# Design review: an antibody Fv against an ArsR/SmtB family regulator

The starting design is an antibody Fv whose heavy chain lies across helical and loop surfaces of the target, while its light chain meets a pair of arginines and the nearby strands. The target is a metalloregulator ArsR/SmtB family transcription factor from Micrococcales, possibly one domain of it. Every structure and change in binding described here is predicted, and none is measured.

Target sequence: MREDLEPAAELFKVLSSASRLRLLRELERERSTVGSLAERTGLSQPLVSQHLRTLRSAGLVAVERIGREAHYSVADTHVTRIVDDAVRHALEG

Starting design: VH: QVQLVQSGAEVKKPGSSVKVSCKASGYTNPLIPINWVRQAPGQGLEWIGQIFPWIGRTNYNAKFQGRVTITVDKSTTTAYMELSSLRSEDTAVYFCAGNNQNDNDFLFDYWGQGTTVTVSS VL: DIQMTQSPSSLSASVGDRVTITCKASQDVSDELAWYQQKPGKAPKFLIYYADRLGWGVPDRFSGSGSGTDFTLTISSLQPEDFATYFCQQILYLPATFGQGTKLEIK

Computed backbone of the complex, before any changes:
Amino acid sequence: MREDLEPAAELFKVLSSASRLRLLRELERERSTVGSLAERTGLSQPLVSQHLRTLRSAGLVAVERIGREAHYSVADTHVTRIVDDAVRHALEG
Amino acid sequence: QVQLVQSGAEVKKPGSSVKVSCKASGYTNPLIPINWVRQAPGQGLEWIGQIFPWIGRTNYNAKFQGRVTITVDKSTTTAYMELSSLRSEDTAVYFCAGNNQNDNDFLFDYWGQGTTVTVSS
Amino acid sequence: DIQMTQSPSSLSASVGDRVTITCKASQDVSDELAWYQQKPGKAPKFLIYYADRLGWGVPDRFSGSGSGTDFTLTISSLQPEDFATYFCQQILYLPATFGQGTKLEIK
């Protein structure tokens, strides 16, 4: 059976944004609102929302309503390990 | 082009199960989830659940909790929705749906033709 | 669950009329709203995403507006093929929920 690499390739396209990597790492620390993520990353709220949509549609983050606000969290810990390894490796060189 | 082709109509008795298939072709983005939506006669649309095919993760509408299972066979690019413990109010047209972009997992650009499931005693 | 309420439930109109359909969410869904058209016996057809963005190939007589809880679909000049049922859908929270539909009939 031929190994299908297209899902992995598409995953790396999703991860190919420094802003999306930053958002994933912030969400690893704690679930967060758009406003909180914008404050911590320095990104505008519209841009944070746009990146979160991309991550959510790939299954990497989830959204939950708490009170009147949307809270985002990591939904796939395998991907966070991949991101951690890549960041760690890039810092070694 | 994306195409979603569903299995044929089914007539079932109360208490039984049904498994509807949805064969996908033409997708250029393999991460996009496949969703299931139903419509009872003369009624609105009701989201049942979704599966992210590349990781197998599912989300279900709590209304169907414990009765629905969504799966995918990656080798045939076919998704399945199985609904158990059928009741007459489960009579509906069942659609699979999705999109071909990483924009939002609930935007449904593409729909299957629908599968009529009739539950009668 | 986020409740989506459409108004009106049905309306009658003539070819050439301007038609407005509204959709109200039970809580703030930002701009995360889609609109669909459905003809009898057919699957729904995608029209509008993110409240005001026209889907590919959708005629420009269709337009959407709104954010937060109040949204509007407008058809600027009805054509014979526009007589159908229209649904809104919030796309922010699980479960993704649809409005009950608005049936647009020929007068």
């Amino acid at each position: 059976m031929r190994e299908d690499l297209e899902p992995a390739a598409e995953l790396f396209k999703v991860l190919s944004s420094a802003s999306r990597l930053r958002l994933l790492r912030e969400l690893e620390r704690e679930r967060s609102t758009v406003g909180s993520l914008a404050e911590r990353t320095g990104l505008s709220q519209p841009l944070v929302s746009q990146h979160l949509r991309t991550l959510r549609s790939a299954g990497l983050v989830a959204v939950e309503r708490i009170g009147r606000e949307a809270h985002y969290s990591v939904a796939d810990t395998h991907v966070t390990r991949i991101v951690d390894d890549a960041v760690r490796h890039a810092l070694e060189g | 082009q994306v195409q979603l082709v569903q299995s044929g109509a089914e007539v079932k008795k109360p208490g039984s199960s049904v498994k509807v298939s949805c064969k996908a072709s033409g997708y250029t983005n393999p991460l996009i989830p496949i969703n299931w939506v139903r419509q009872a006669p003369g009624q609105g649309l009701e989201w049942i659940g979704q599966i992210f095919p590349w990781i197998g993760r599912t989300n279900y509408n709590a209304k169907f909790q414990g009765r629905v299972t969504i799966t995918v066979d990656k080798s045939t690019t076919t998704a399945y929705m199985e609904l158990s413990s059928l009741r007459s109010e489960d009579t509906a047209v069942y659609f699979c749906a999705g999109n071909n972009q990483n924009d939002n997992d609930f935007l449904f650009d593409y729909w299957g033709q629908g599968t009529t499931v009739t539950v009668s005693s | 669950d986020i409740q989506m309420t459409q108004s009106p439930s049905s309306l009658s109109a003539s070819v050439g009329d301007r038609v407005t359909i509204t959709c109200k969410a039970s809580q703030d869904v930002s701009d995360e709203l889609a609109w669909y058209q459905q003809k009898p016996g057919k699957a729904p057809k995608f029209l509008i995403y993110y409240a005001d963005r026209l889907g590919w190939g959708v005629p420009d007589r269709f337009s959407g507006s709104g954010s937060g809880t109040d949204f509007t679909l407008t058809i600027s000049s009805l054509q014979p093929e526009d007589f159908a049922t229209y649904f809104c859908q919030q796309i922010l929270y699980l479960p993704a929920t649809f409005g009950q539909g608005t049936k647009l009939e020929i007068k």

Binder residues carry H: or L: for the heavy or light chain, numbered sequentially along each; target residues have no prefix. CDR-H1 rests on Glu6, Pro7 and Glu10, and CDR-H2 covers Leu11 and Ala58 to Leu60. L:Asp31 and L:Glu32 form salt bridges with Arg53, and L:Glu32 and H:Asp105 with Arg56. L:Tyr93 lies along Val63 to Arg65 and Ala70.

## 1. Leucine in place of H:Arg57

This CDR-H2 arginine lies against Gly59 and hydrogen-bonds to its backbone. With leucine, the design is far inferior to the start by the score. It has no reliable pose, though losing a long hydrogen-bond donor is a plausible cause.

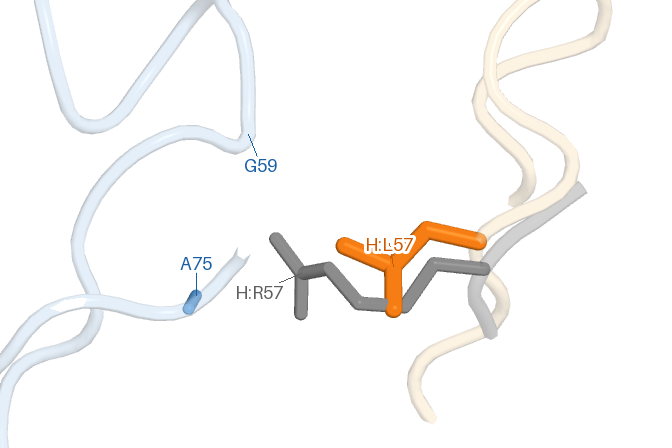
Leucine in place of H:Arg57, laid onto the earlier pose near Gly59 and Ala75, with the old side chain gray, the new one orange and target residues blue. Only one of the repeated predictions is pictured each time, with dashes for its possible hydrogen bonds; the description keeps to bonds found in a majority of the models.

## 2. Isoleucine in place of H:Trp54

The tryptophan, also in CDR-H2, touches Pro7, Leu11 and Leu60 and hydrogen-bonds to the Ala58 backbone. The score rates the isoleucine design superior, and it becomes the best design so far.

Isoleucine sits against Glu10, Leu11 and Ala58. H:Leu31 gains Glu6, H:Phe52 gains Ser57 and H:Ile55 gains Gly59, while H:Pro30 loses its contacts. A smaller hydrophobic side chain probably lets the neighbouring residues settle into a better fit.

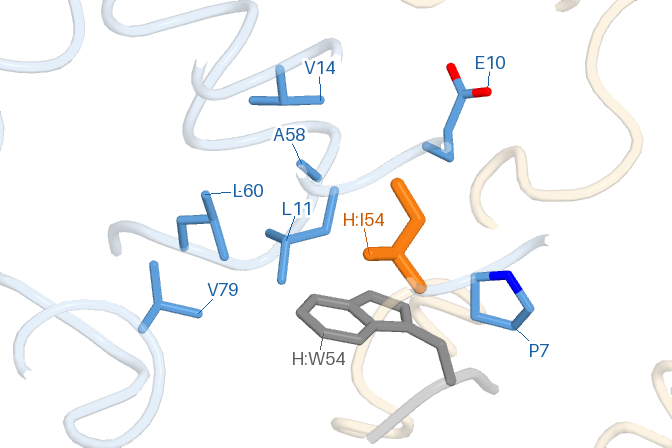
Isoleucine in place of H:Trp54, with Pro7, Glu10, Leu11, Ala58 and Leu60.

## 3. Tryptophan in place of L:Arg53

This CDR-L2 arginine sits close to the target's own Arg53, positive charge beside positive charge. By the score, the mutation is far inferior to the best design so far. No dependable pose emerges, so contacts cannot explain why removing an apparent repulsion costs so much.

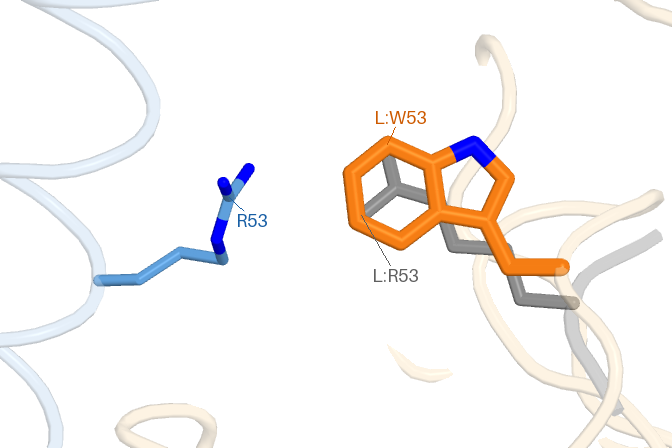
Tryptophan in place of L:Arg53, beside the target's Arg53.

## 4. Histidine in place of H:Arg57

The arginine now touches Ala75 as well as bonding to the Gly59 backbone. Histidine gives a far inferior design by the score. It touches Asp76 but makes neither original contact, suggesting that a short, rigid ring cannot match arginine's reach.

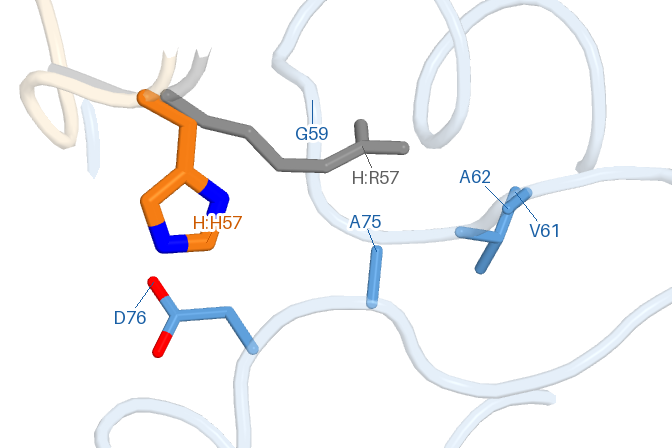
Histidine in place of H:Arg57, with Gly59, Ala75 and Asp76.

## 5. Threonine in place of H:Asp105

This CDR-H3 aspartate forms a salt bridge with Arg56. The threonine design is about level by the score and is not kept.

Threonine makes no lasting target contact. Hydrogen bonds from L:Tyr50 to Arg53 and from the L:Ile91 and L:Leu92 backbones to Arg56 disappear, but L:Glu32 gains a salt bridge with Arg56, which may compensate.

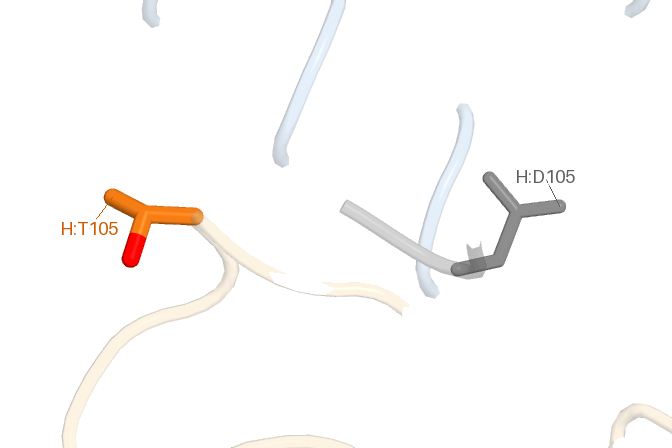
Threonine in place of H:Asp105, with the old binder laid onto the new pose.

## 6. Threonine in place of H:Ile54

The isoleucine contacts Glu10, Leu11 and Ala58. Here the score marks the design as far inferior.

Threonine retains only Leu11, and new contacts from H:Asp105 to Ser57 and L:Glu32 to Arg56 do not make up the difference. Both residues are branched, so this site probably needs isoleucine's larger nonpolar surface, though less bulk than tryptophan.

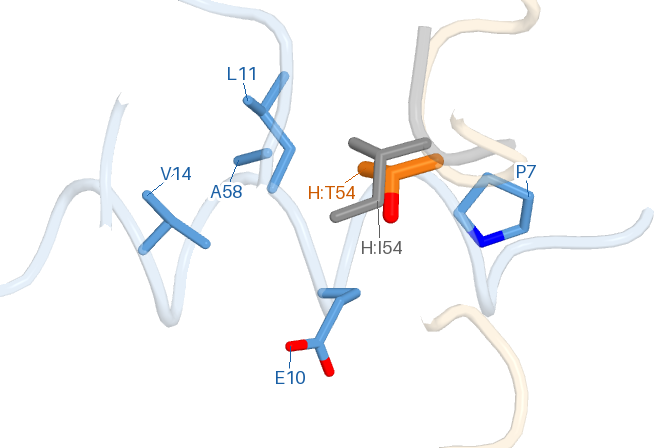
Threonine in place of H:Ile54, with Glu10, Leu11 and Ala58.

## 7. Proline in place of H:Phe106

The CDR-H3 phenylalanine only grazes Arg56. Proline is superior by the score and joins H:Ile54 in the best design so far.

It rests against Arg53 and Ser57. H:Asn99 gains a hydrogen bond to Ser57 and L:Glu32 a salt bridge with Arg56, while Arg56 loses its bonds to H:Asp105 and the L:Leu92 backbone. The compact ring may hold the loop in a shape that suits this helix.

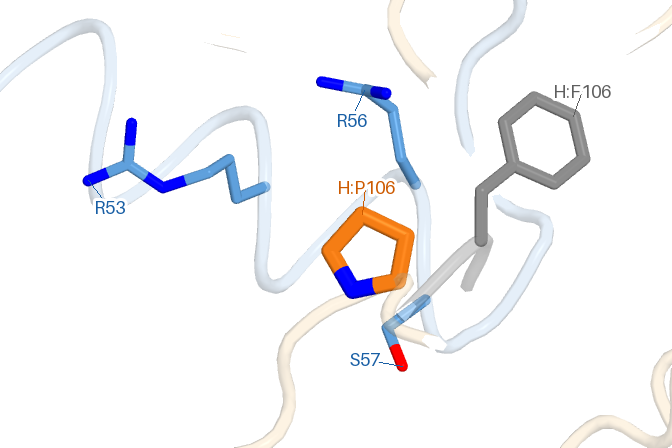
Proline in place of H:Phe106, with Arg53, Arg56 and Ser57 and the old binder laid onto the new pose.

## 8. Glycine in place of H:Asn104

This CDR-H3 asparagine brushes Arg53, Thr54 and Ser57. The resulting design is inferior by the score.

Glycine brushes the same residues, but Ser57 loses its hydrogen bonds to H:Asn99 and the H:Asp105 backbone, and H:Pro106 leaves Arg53. The asparagine seems to matter by shaping the loop.

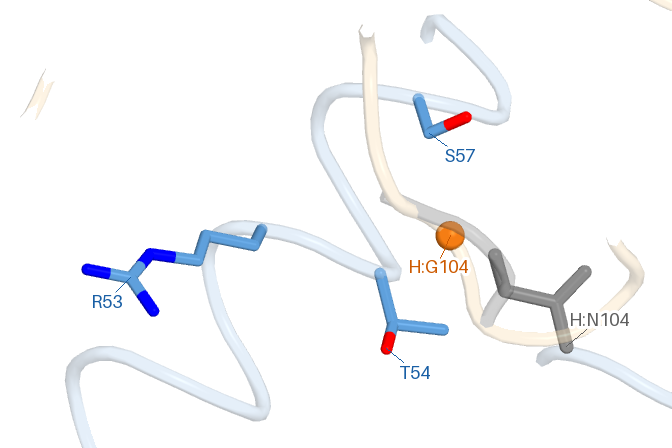
Glycine in place of H:Asn104, with Arg53, Thr54 and Ser57.

## 9. Asparagine in place of H:Arg57

The arginine still bonds to the Gly59 backbone and touches Ala75. By the score, asparagine is inferior.

It preserves the Gly59 bond but misses Ala75, and the L:Ile91 backbone loses its bond to Arg56. Keeping the Gly59 bond may explain why the loss is milder than with leucine or histidine, but length appears to count too.

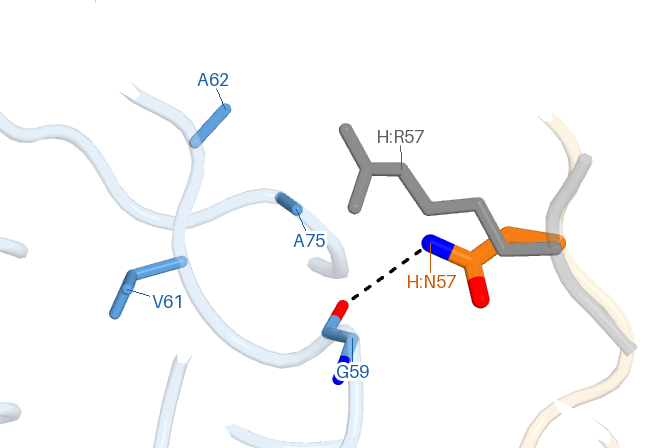
Asparagine in place of H:Arg57, with Gly59 and Ala75.

## 10. Asparagine in place of H:Ile55

This CDR-H2 isoleucine lies against Gly59, Leu60 and Asp76. The mutation yields an inferior design by the score.

Asparagine hydrogen-bonds to Asp76 and the Gly59 backbone. However, H:Arg57 loses its own Gly59 bond, H:Asn99 its Ser57 bond and H:Asn29 its contact with Glu10. The new polar bonds probably fail to repay the lost nonpolar contact and the disturbance around it.

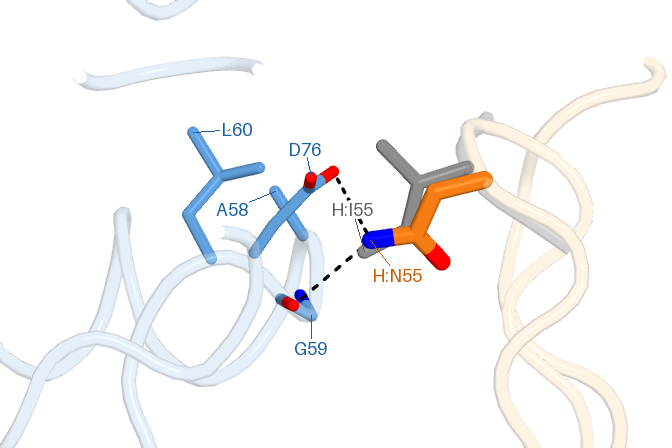
Asparagine in place of H:Ile55, with Gly59, Leu60 and Asp76.

## 11. Proline in place of L:Leu92

The CDR-L3 leucine touches Val63 and Ala70 on the target's strands. The score finds proline far inferior.

It merely skims Arg56 and Val63. Backbone bonds from L:Ile91 to Arg56 and H:Asp105 to Ser57 vanish, as does the H:Pro106 contact with Arg53. Proline likely distorts CDR-L3 while also removing leucine's hydrophobic reach.

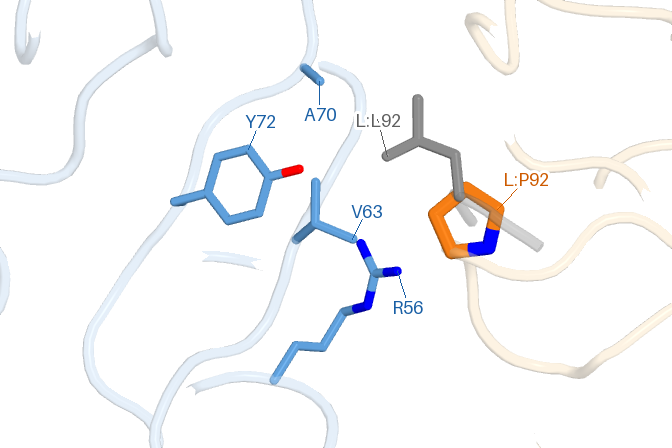
Proline in place of L:Leu92, with Arg56, Val63 and Ala70.

## 12. Glycine in place of H:Asp105

With H:Pro106 beside it, the aspartate now bonds to Ser57 through its backbone alone. Glycine is superior by the score and is carried into the best design so far.

The Ser57 bond survives, and H:Pro106 gains contact with Arg56. The carboxylate appears dispensable, as threonine suggested earlier, and glycine may give the proline room to settle.

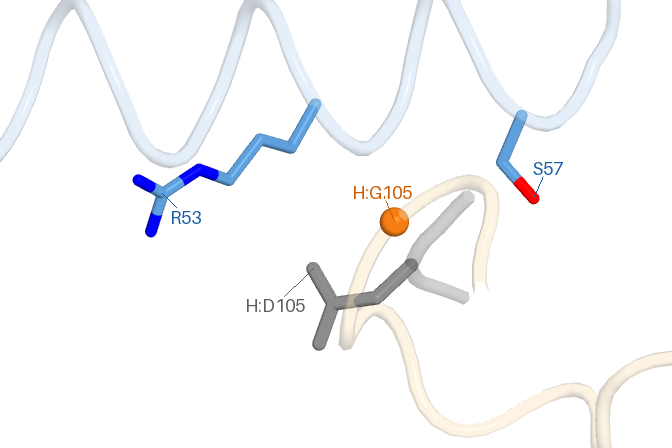
Glycine in place of H:Asp105, with Arg53 and Ser57.

## 13. Asparagine in place of H:Gln101

This CDR-H3 glutamine has no persistent contact with the target. The design is essentially unchanged by the score, so glutamine stays. Asparagine also makes no steady contact, and a new touch between H:Asn102 and Ala58 brings no evident benefit.

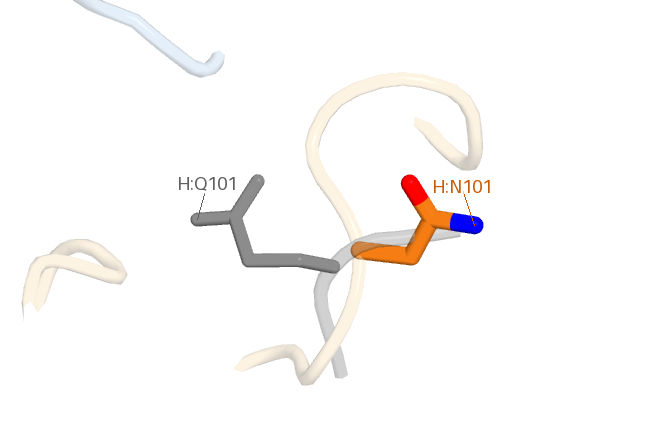
Asparagine in place of H:Gln101.

## 14. Leucine in place of H:Asn29

The CDR-H1 asparagine lies against Glu10 and hydrogen-bonds to it. Leucine leaves the design inferior by the score. It holds no stable target contact, probably because a nonpolar side chain offers the glutamate no bonding partner.

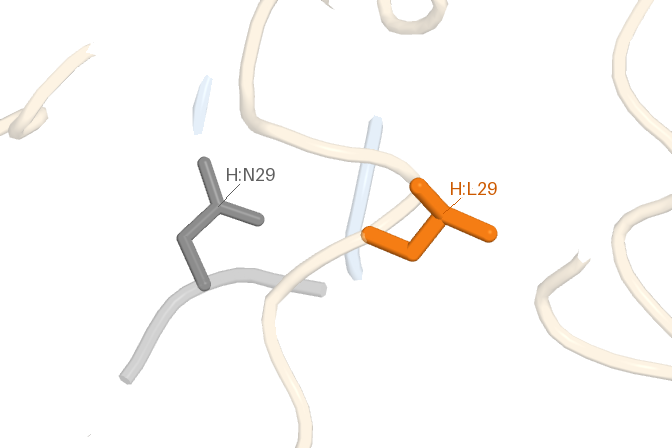
Leucine in place of H:Asn29, with the old binder laid onto the new pose.

## 15. Valine in place of L:Ile91

This CDR-L3 isoleucine hydrogen-bonds to Arg56 through its backbone. The valine design is inferior by the score.

Valine only brushes Arg56, and H:Gly105 loses its Ser57 bond. Since valine has the same backbone atoms, isoleucine's extra carbon presumably helps position the loops.

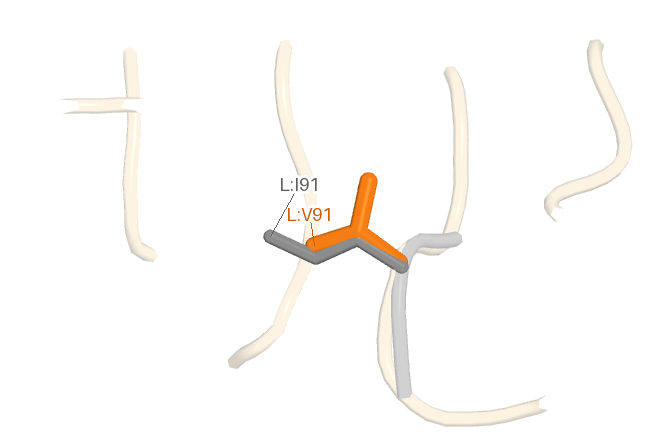
Valine in place of L:Ile91.

## The final design

The best overall is design 12, carrying H:Ile54, H:Gly105 and H:Pro106. It is far superior to the start by the score, and its interface is predicted with confidence.

Final design: VH: QVQLVQSGAEVKKPGSSVKVSCKASGYTNPLIPINWVRQAPGQGLEWIGQIFPIIGRTNYNAKFQGRVTITVDKSTTTAYMELSSLRSEDTAVYFCAGNNQNDNGPLFDYWGQGTTVTVSS VL: DIQMTQSPSSLSASVGDRVTITCKASQDVSDELAWYQQKPGKAPKFLIYYADRLGWGVPDRFSGSGSGTDFTLTISSLQPEDFATYFCQQILYLPATFGQGTKLEIK

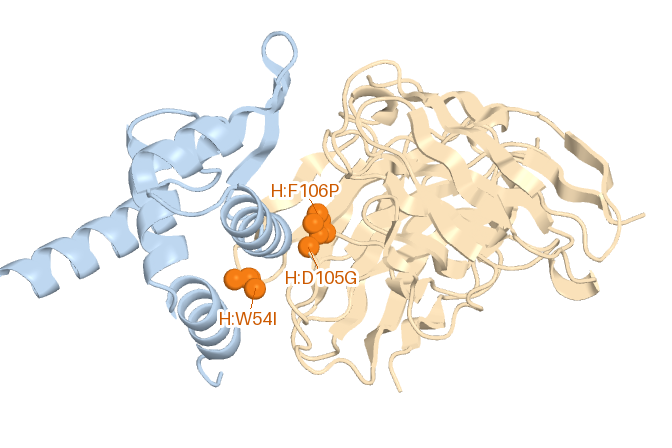
The whole final complex, with the target pale blue, the binder pale orange and side chains that differ from the start as orange spheres.

## What this target wants

In CDR-H2, the predictions favor medium-sized hydrophobic side chains: H:Ile54 against Glu10 and Leu11, and H:Ile55 over Gly59 and Leu60. Beside them they favor the long H:Arg57, although it retains only its Ala75 contact in the final model. Glu10 suits a hydrogen-bonding partner such as H:Asn29.

At Arg56 and Ser57, they favor compact H:Gly105 and H:Pro106, apparently supported by H:Asn104, with H:Asn99 bonding to Ser57. On the light chain, L:Ile91 bonds to Arg56 through its backbone and L:Leu92 supplies nonpolar contact with the strands. The salt bridges of L:Asp31 and L:Glu32 and the strand contacts of L:Tyr93 persist, but no mutation tests them.

The predictions argue against small polar residues at H:54 and H:55, shorter side chains at H:57 and L:91, leucine at H:29, glycine at H:104, proline at L:92 and tryptophan at L:53.